User: A phenylalanine juts from a helix, close to a group of aspartates, at the chosen site on a YaiI/YqxD family protein from Eremococcus coleocola. What does a minibinder need here?

The target is: MIKRILVDGDACPVLVQIIKLTDEFKLPCIVFASFDHYSSRPLPKHVRYQYLSPGPDVVDFAIFKASSAEDLVVTQDYGLASLLLAICYVMHQTGQLYSPENIEILLNQRHHHQVLRRLPKGKRIYTKVNYNLDQFEMKLRQFLRQEQIKVE

The starting binder is: MSKVAKRISKFYRFLMKRKKEAEGNPVLGFLIKKVLKLLKKLKGESEDDALHLFLAILKFLAKSKAFRPYRKEIAKFLREVEKEEEEEQ

Folding the sequences together gives this model.
Amino acid sequence: MIKRILVDGDACPVLVQIIKLTDEFKLPCIVFASFDHYSSRPLPKHVRYQYLSPGPDVVDFAIFKASSAEDLVVTQDYGLASLLLAICYVMHQTGQLYSPENIEILLNQRHHHQVLRRLPKGKRIYTKVNYNLDQFEMKLRQFLRQEQIKVE
Amino acid sequence: MSKVAKRISKFYRFLMKRKKEAEGNPVLGFLIKKVLKLLKKLKGESEDDALHLFLAILKFLAKSKAFRPYRKEIAKFLREVEKEEEEEQ
């Protein structure tokens, strides 16, 4: 069974849902964020922010260093996810669980989408990616229930 | 310089040389750049942490489809680091 959830907190649109579910399942929740995203809002007792210096890949390395086999990491960074799959469970902000099989497809799709966004007219083909918060919550709850059943 | 730090530096140079070969393969190029940044940060870690994290990187790369042309070389690095880990038991 996983023992905590680690969150790539820079621009995480599903943080409220993660906090809600980690409270429900009694799991520690650690949010990794740069000081550029500092928040003074009160946090529930089970949630801790790890604030880090701004800079490229500082948050990525902190998560990579902190992760262990008993973690679930939530991140949209396919590069970080690829490396973490050798260590722990990794979930995209859509609720999709990363796997060795799907990560190569996602990396190729990421490159393809970046090429399309550079069309001469400044086409914003993928600026309207639809984040379904209810779907993320449902998928994370399903994952946590399955992990709980394995222990029981 | 520790044995782990020397191994990390050697692998860093190996990947630096391969950046040009990745020009026609954007997934490979992206992953090379990501790994190079992580290797650079490992030099600031304790020897035990650096060894553990370096092994995780090498194990990922050994199974990566994007790194298939270099699988033989990566496997050699992995064997050398695993041998050093066994000798420290």
């Amino acid at each position: 069974m996983i023992k905590r959830i680690l969150v790539d907190g820079d621009a995480c649109p599903v943080l409220v849902q993660i906090i809600k579910l980690t409270d429900e399942f009694k799991l520690p929740c650690i949010v990794f964020a740069s000081f550029d995203h500092y928040s003074s809002r009160p946090l529930p007792k089970h949630v801790r922010y790890q604030y880090l210096s701004p800079g490229p890949d500082v948050v990525d390395f902190a998560i990579f260093k902190a992760s262990s086999a008993e973690d679930l990491v939530v991140t949209q960074d396919y590069g970080l996810a690829s490396l973490l799959l050798a260590i722990c469970y990794v979930m995209h902000q859509t609720g999709q669980l990363y796997s060795p099989e799907n990560i190569e497809i996602l990396l190729n799709q990421r490159h393809h989408h970046q090429v399309l966004r550079r069309l001469p007219k400044g086409k914003r083909i993928y600026t309207k990616v639809n984040y379904n918060l209810d779907q993320f919550e449902m998928k994370l709850r399903q994952f946590l229930r399955q992990e709980q059943i394995k222990v029981e | 310089m520790s044995k782990v730090a020397k191994r990390i530096s050697k692998f860093y140079r190996f990947l630096m040389k391969r950046k040009k070969e990745a020009e026609g393969n954007p997934v490979l190029g992206f992953l090379i750049k990501k790994v190079l940044k992580l290797l650079k940060k490992l030099k600031g870690e304790s020897e035990d942490d650096a060894l553990h994290l370096f092994l995780a990187i090498l194990k990922f790369l050994a199974k990566s489809k994007a790194f298939r042309p270099y699988r033989k070389e990566i496997a050699k690095f992995l064997r050398e680091v695993e041998k050093e880990e066994e000798e420290e038991q």

Reply: Every complex here is a computed model, so both contacts and outcomes are predictions rather than measurements. That phenylalanine, target F61, meets binder L38, K41 and L42 on helix 2. Binder K34 forms salt bridges with target D57, D60 and D77, while binder helix 3 covers target F64, L83 and I87. Each round starts from the best design so far, the reference, and is compared with it.

User: What do F30H, D49L and F60Y do together?

Reply: They are predicted to impair binding. Binder F30, on helix 2, lies against target G79, L107 and R110, whereas histidine offers only a hydrogen bond to R110. On helix 3, L49 gains contact with target K65, and Y60 stays against target S82 and L83. Lost nonpolar contact may be the cost, but this round cannot single out a mutation.

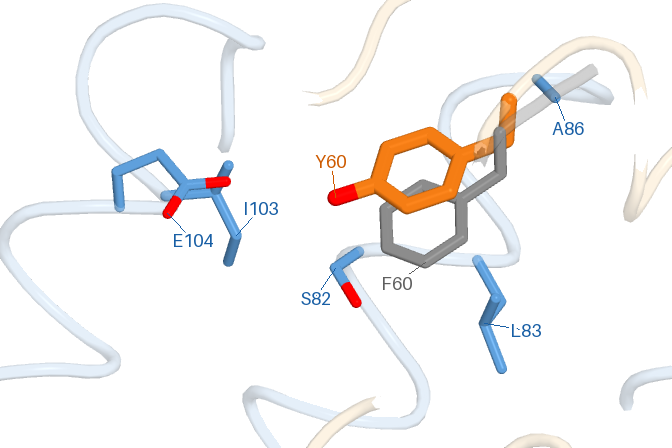
F60Y, with the old side chain gray, the new one orange, and target S82, L83, A86, I103 and E104 blue. Only one of the repeated predictions is pictured each time, with dashes for its possible hydrogen bonds; the text follows the consensus of the predictions, so the two can differ.

User: What about K37R, H52K and K65E?

Reply: Predicted affinity increases, and this becomes the reference. Binder R37, on helix 2, keeps the salt bridge to target D57. On helix 3, H52 has no steady partner, but lysine hydrogen-bonds to the backbone of target K65 and S67. Binder loop residue 65, already against target E104, adds a backbone hydrogen bond to it. Any of these could contribute.

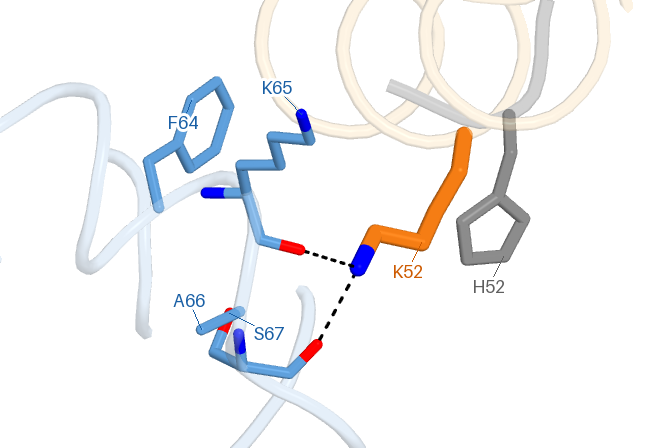
H52K beside target F64, K65, A66 and S67.

User: And K41Y?

Reply: It is predicted to improve binding and is carried forward. Lysine at this helix 2 position touches target D57 and F61. Tyrosine keeps both, adds target V58 and hydrogen-bonds to the backbone of target P56. Its broad ring probably suits the surface around F61, outweighing the loss of binder K52's hydrogen bonds in this model.

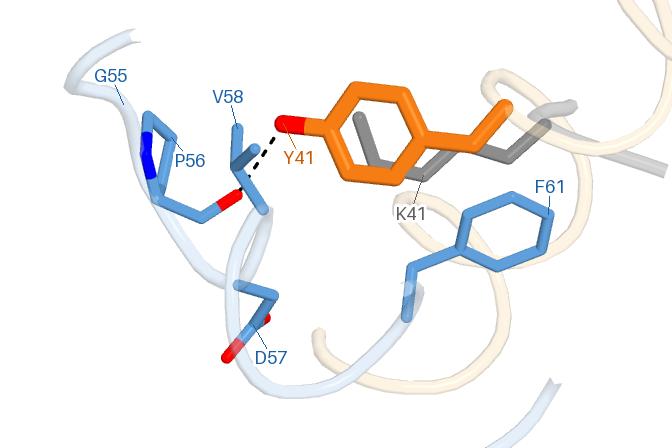
K41Y with target P56, D57, V58 and F61.

User: What does F30H do alone?

Reply: Predicted binding is reduced, so F30 stays. Histidine only grazes target G79 and R110 and loses L107. The smaller, more polar ring seems a poor substitute beside a leucine, which also fits the first round.

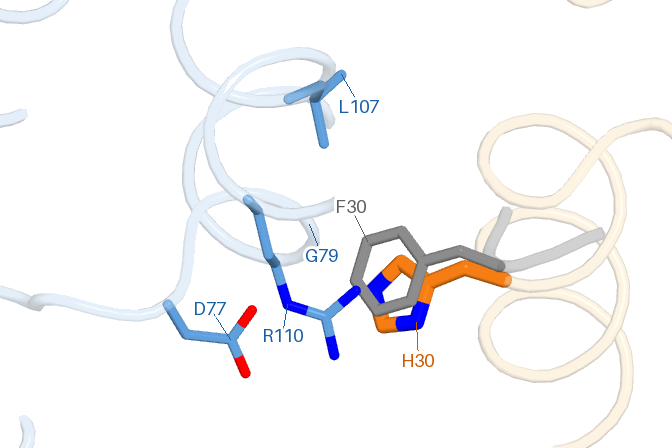
F30H near target D77, G79, L107 and R110.

User: How does L38A fare?

Reply: Predicted affinity increases, giving a new reference. Leucine on helix 2 touches target F61, while alanine touches both F61 and L83. Binder V27, L31 and R37 gain contacts with target E104, L107 and F61 respectively, though some others go, including binder K34's salt bridge to target D77. A smaller side chain may let the helix settle more snugly.

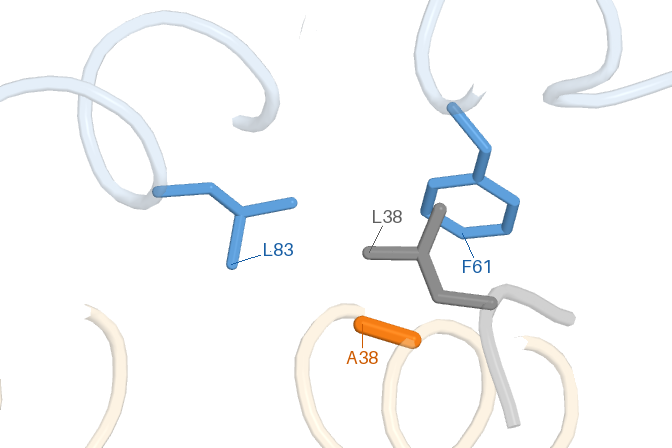
L38A with target F61 and L83.

User: What happens with L53Q?

Reply: Predicted binding is greatly reduced. Binder L53, on helix 3, rests against target F64 and K65. Glutamine still touches F64 and hydrogen-bonds to its backbone, but loses K65, as does binder K52. A polar amide is costly to strip of water, and the new bond apparently does not repay that.

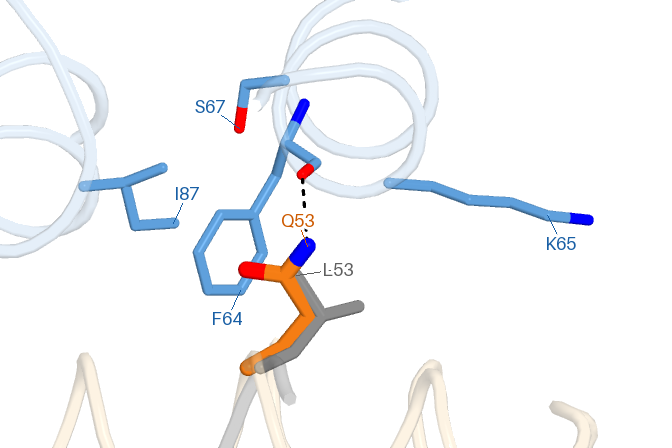
L53Q among target F64, K65, S67 and I87.

User: And R37M?

Reply: This mutation is predicted to impair binding. Arginine lies along target D57 and F61 and pairs its charge with D57. Methionine still touches D57 but has neither the salt bridge nor the F61 contact, suggesting that a long side chain without positive charge is not enough.

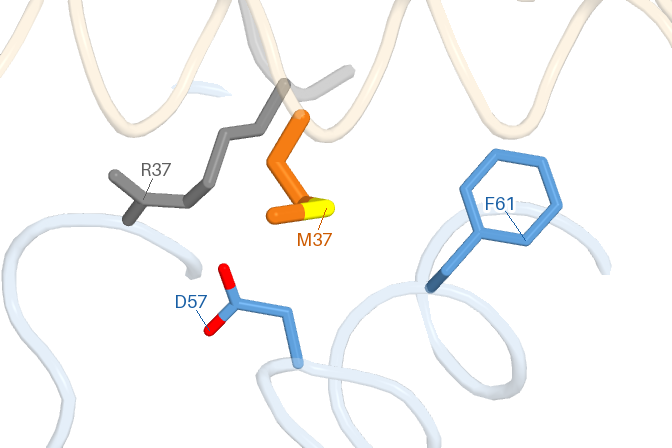
R37M beside target D57 and F61.

User: What about combining V27A, R37Q and Y41I?

Reply: Predicted affinity decreases sharply. Binder V27, on helix 2, touches target E104, L107 and N108, while alanine keeps only L107. Binder Q37 loses the salt bridge and merely brushes target D57, and I41 still meets target F61. Thinner contact along the helix is a plausible cause, though each mutation's share is unknown.

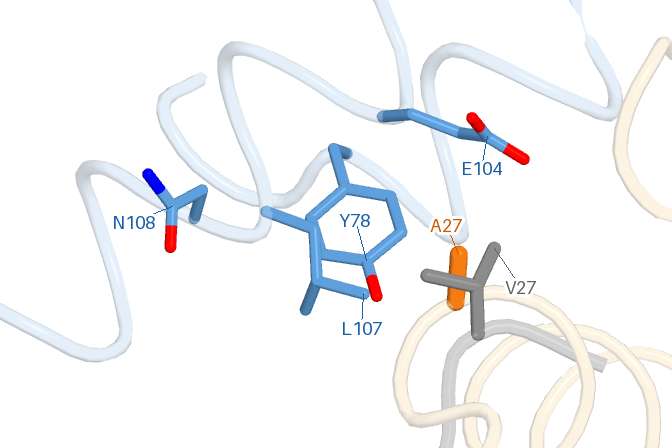
V27A with target Y78, E104, L107 and N108.

User: What does A56L do?

Reply: It is predicted to impair binding severely. Alanine and leucine at this helix 3 position both touch target I87, so the extra bulk finds no new partner. Meanwhile binder K34 and A38 lose target L83, and binder V27 loses target E104. The larger side chain may shift the whole binder.

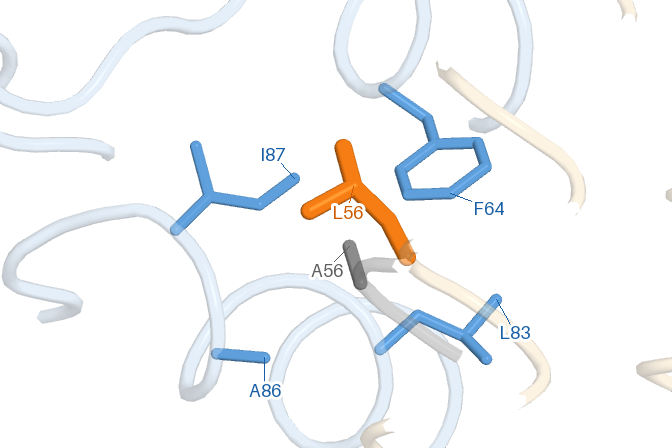
A56L among target F64, L83, A86 and I87.

User: And R79K?

Reply: Predicted binding is essentially unchanged, and the reference stays. Neither residue at this helix 4 position has a lasting target contact, which probably explains why the swap matters little.

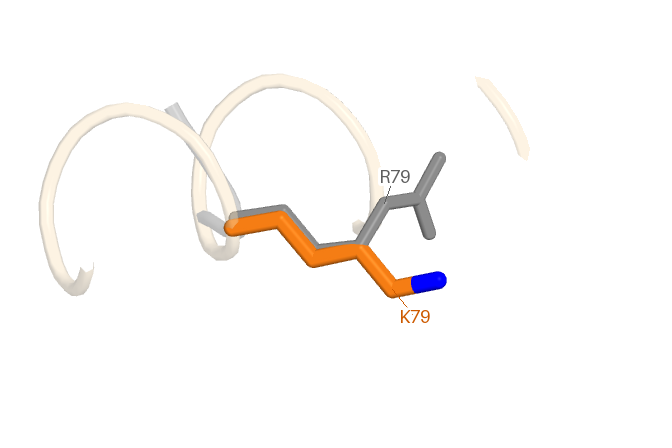
R79K, with no target residue near enough to draw.

User: How about A56M?

Reply: Predicted affinity decreases steeply. Methionine reaches target F64 as well as I87, but binder V27, K34 and R37 lose target E104, L83 and F61 respectively. As with leucine, binder K34 regains target D77 without rescuing the design. Both rounds suggest room for only a small residue.

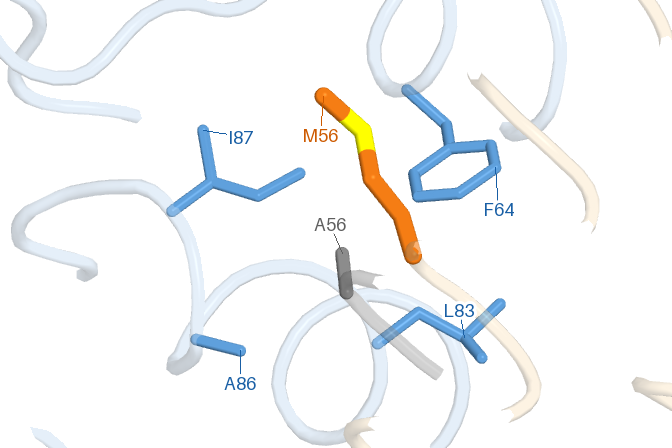
A56M with target F64, L83, A86 and I87.

User: What comes of F60L?

Reply: Predicted binding is much reduced. Binder F60, on helix 3, nestles against target S82, L85 and I103, whereas leucine only skims L83 and A86. Several helix 2 contacts also rearrange. Hydrophobicity alone seems insufficient, and the ring's reach and shape probably matter.

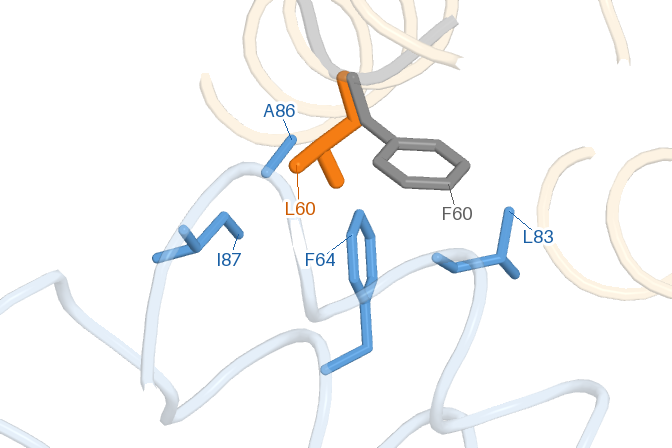
F60L, with the old binder overlaid on the new pose, near target F64, L83, A86 and I87.

User: And L53W?

Reply: It is predicted to impair binding strongly. Tryptophan keeps target F64 and K65 and adds I87. However, binder A38 loses target L83, binder F60 loses target L85, and binder K52 loses its hydrogen bond to target K65. The bulky ring appears to gain contact at its neighbours' expense.

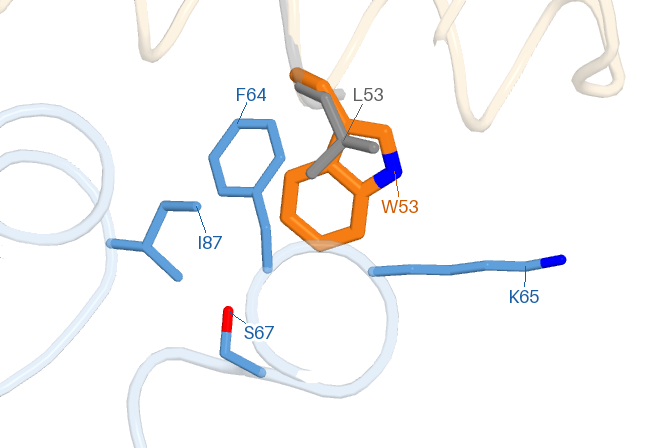
L53W beside target F64, K65, S67 and I87.

User: What about L42M, L53A and F60Y together?

Reply: Predicted affinity decreases greatly. In the reference, binder L42 on helix 2 has no steady target partner, while L53 and F60 both sit in the interface. The mutant cannot be placed reliably on the target, so there are no new contacts to explain the result.

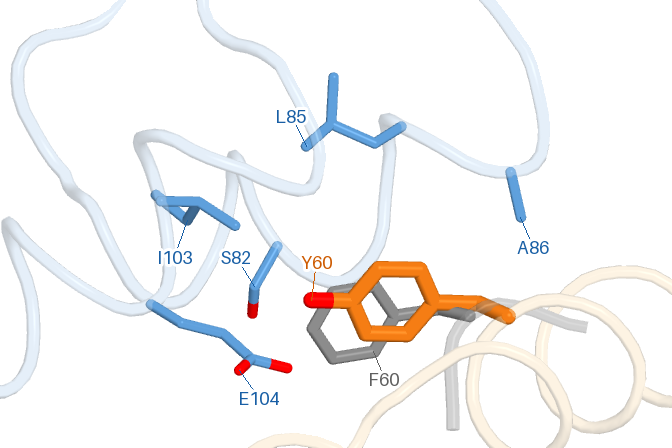
F60Y with target S82, L85, A86, I103 and E104.

User: How does V27Y fare?

Reply: Predicted binding is sharply reduced. Tyrosine keeps target N108 and reaches H111 but gives up E104 and L107. Binder F60 also loses target I103, and binder E65 loses its hydrogen bond to target E104. The ring is probably too large for the space valine occupies.

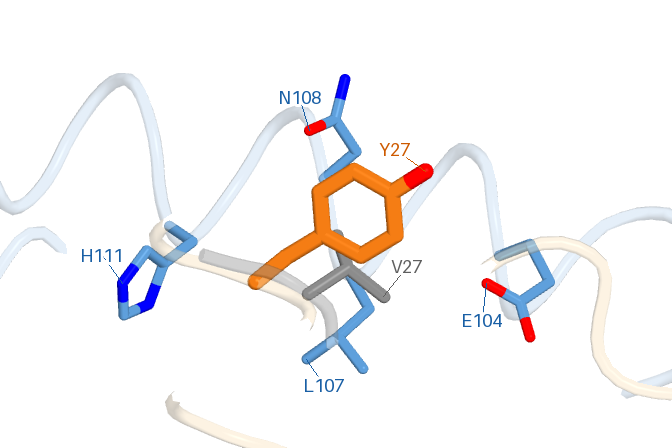
V27Y near target E104, L107, N108 and H111.

User: And K59W?

Reply: Predicted affinity decreases. Lysine and tryptophan at this helix 3 position both make only glancing contact with target A86, so the contacts do not explain the drop.

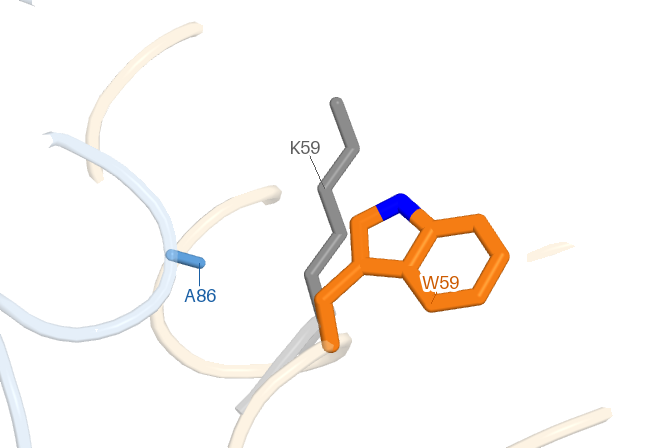
K59W beside target A86.

User: What do F30H, L53A and F60Y do together?

Reply: They are predicted to impair binding severely. They alter binder residues that meet target G79 and L107, F64 and K65, and S82, L85 and I103, respectively. The model yields no trustworthy arrangement, so disruption of these patches is only an inference.

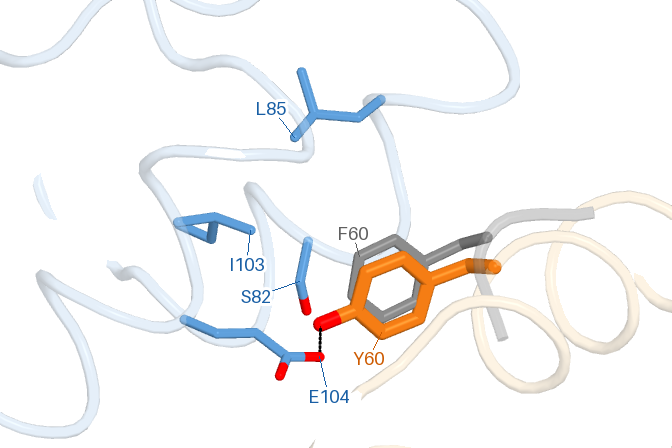
F60Y near target S82, L85, I103 and E104.

User: And E65K?

Reply: Predicted binding is about the same, so the reference keeps E65. Either binder residue makes the backbone hydrogen bond to target E104, which needs no particular side chain. This reversal suggests that the second round's gain owes more to K37R, H52K or both.

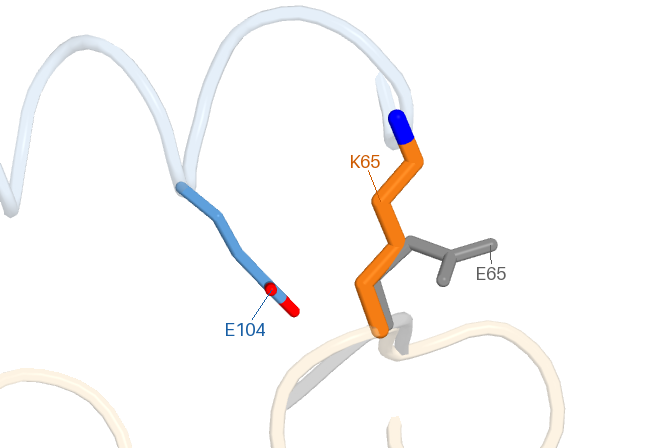
E65K beside target E104.

User: Which design is best overall?

Reply: The one carrying K37R, L38A, K41Y, H52K and K65E. Its predicted binding is greatly improved over the start, and its interface is modelled with confidence.

Its sequence is: MSKVAKRISKFYRFLMKRKKEAEGNPVLGFLIKKVLRALKYLKGESEDDALKLFLAILKFLAKSEAFRPYRKEIAKFLREVEKEEEEEQ

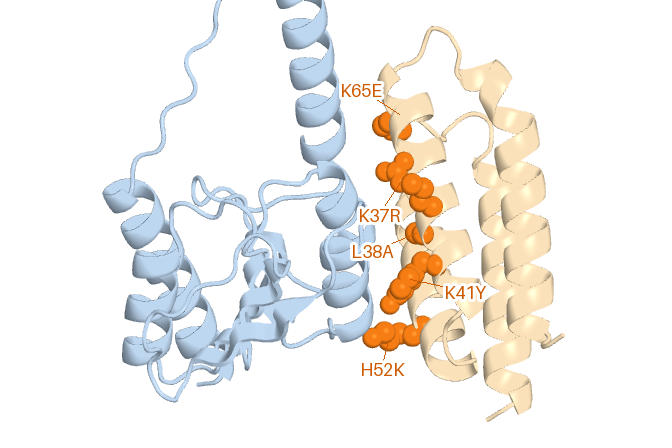
The final complex, with the target pale blue, the binder pale orange and side chains that differ from the start as orange spheres.

User: So what does this target want from a binder?

Reply: On helix 2, the predictions favor positive charge facing the aspartates: binder R37 pairs with target D57, and binder K34, never varied, with D57 and D60. Around target F61, they favor a small residue at binder position 38 and tyrosine at 41. Against target L107, they favor compact V27 and aromatic F30.

On helix 3, they favor leucine at 53 against target F64 and K65, alanine at 56 against target I87, and phenylalanine at 60 against target S82, L85 and I103. Binder K52 adds hydrogen bonds to the target backbone, though its own contribution is untested.

They disfavor bulk at binder positions 27 and 56, histidine at 30, loss of charge at 37, a polar or oversized residue at 53, tryptophan at 59 and leucine at 60. Judge each mutation across the whole modelled interface, because a contact gained in one place can cost others elsewhere.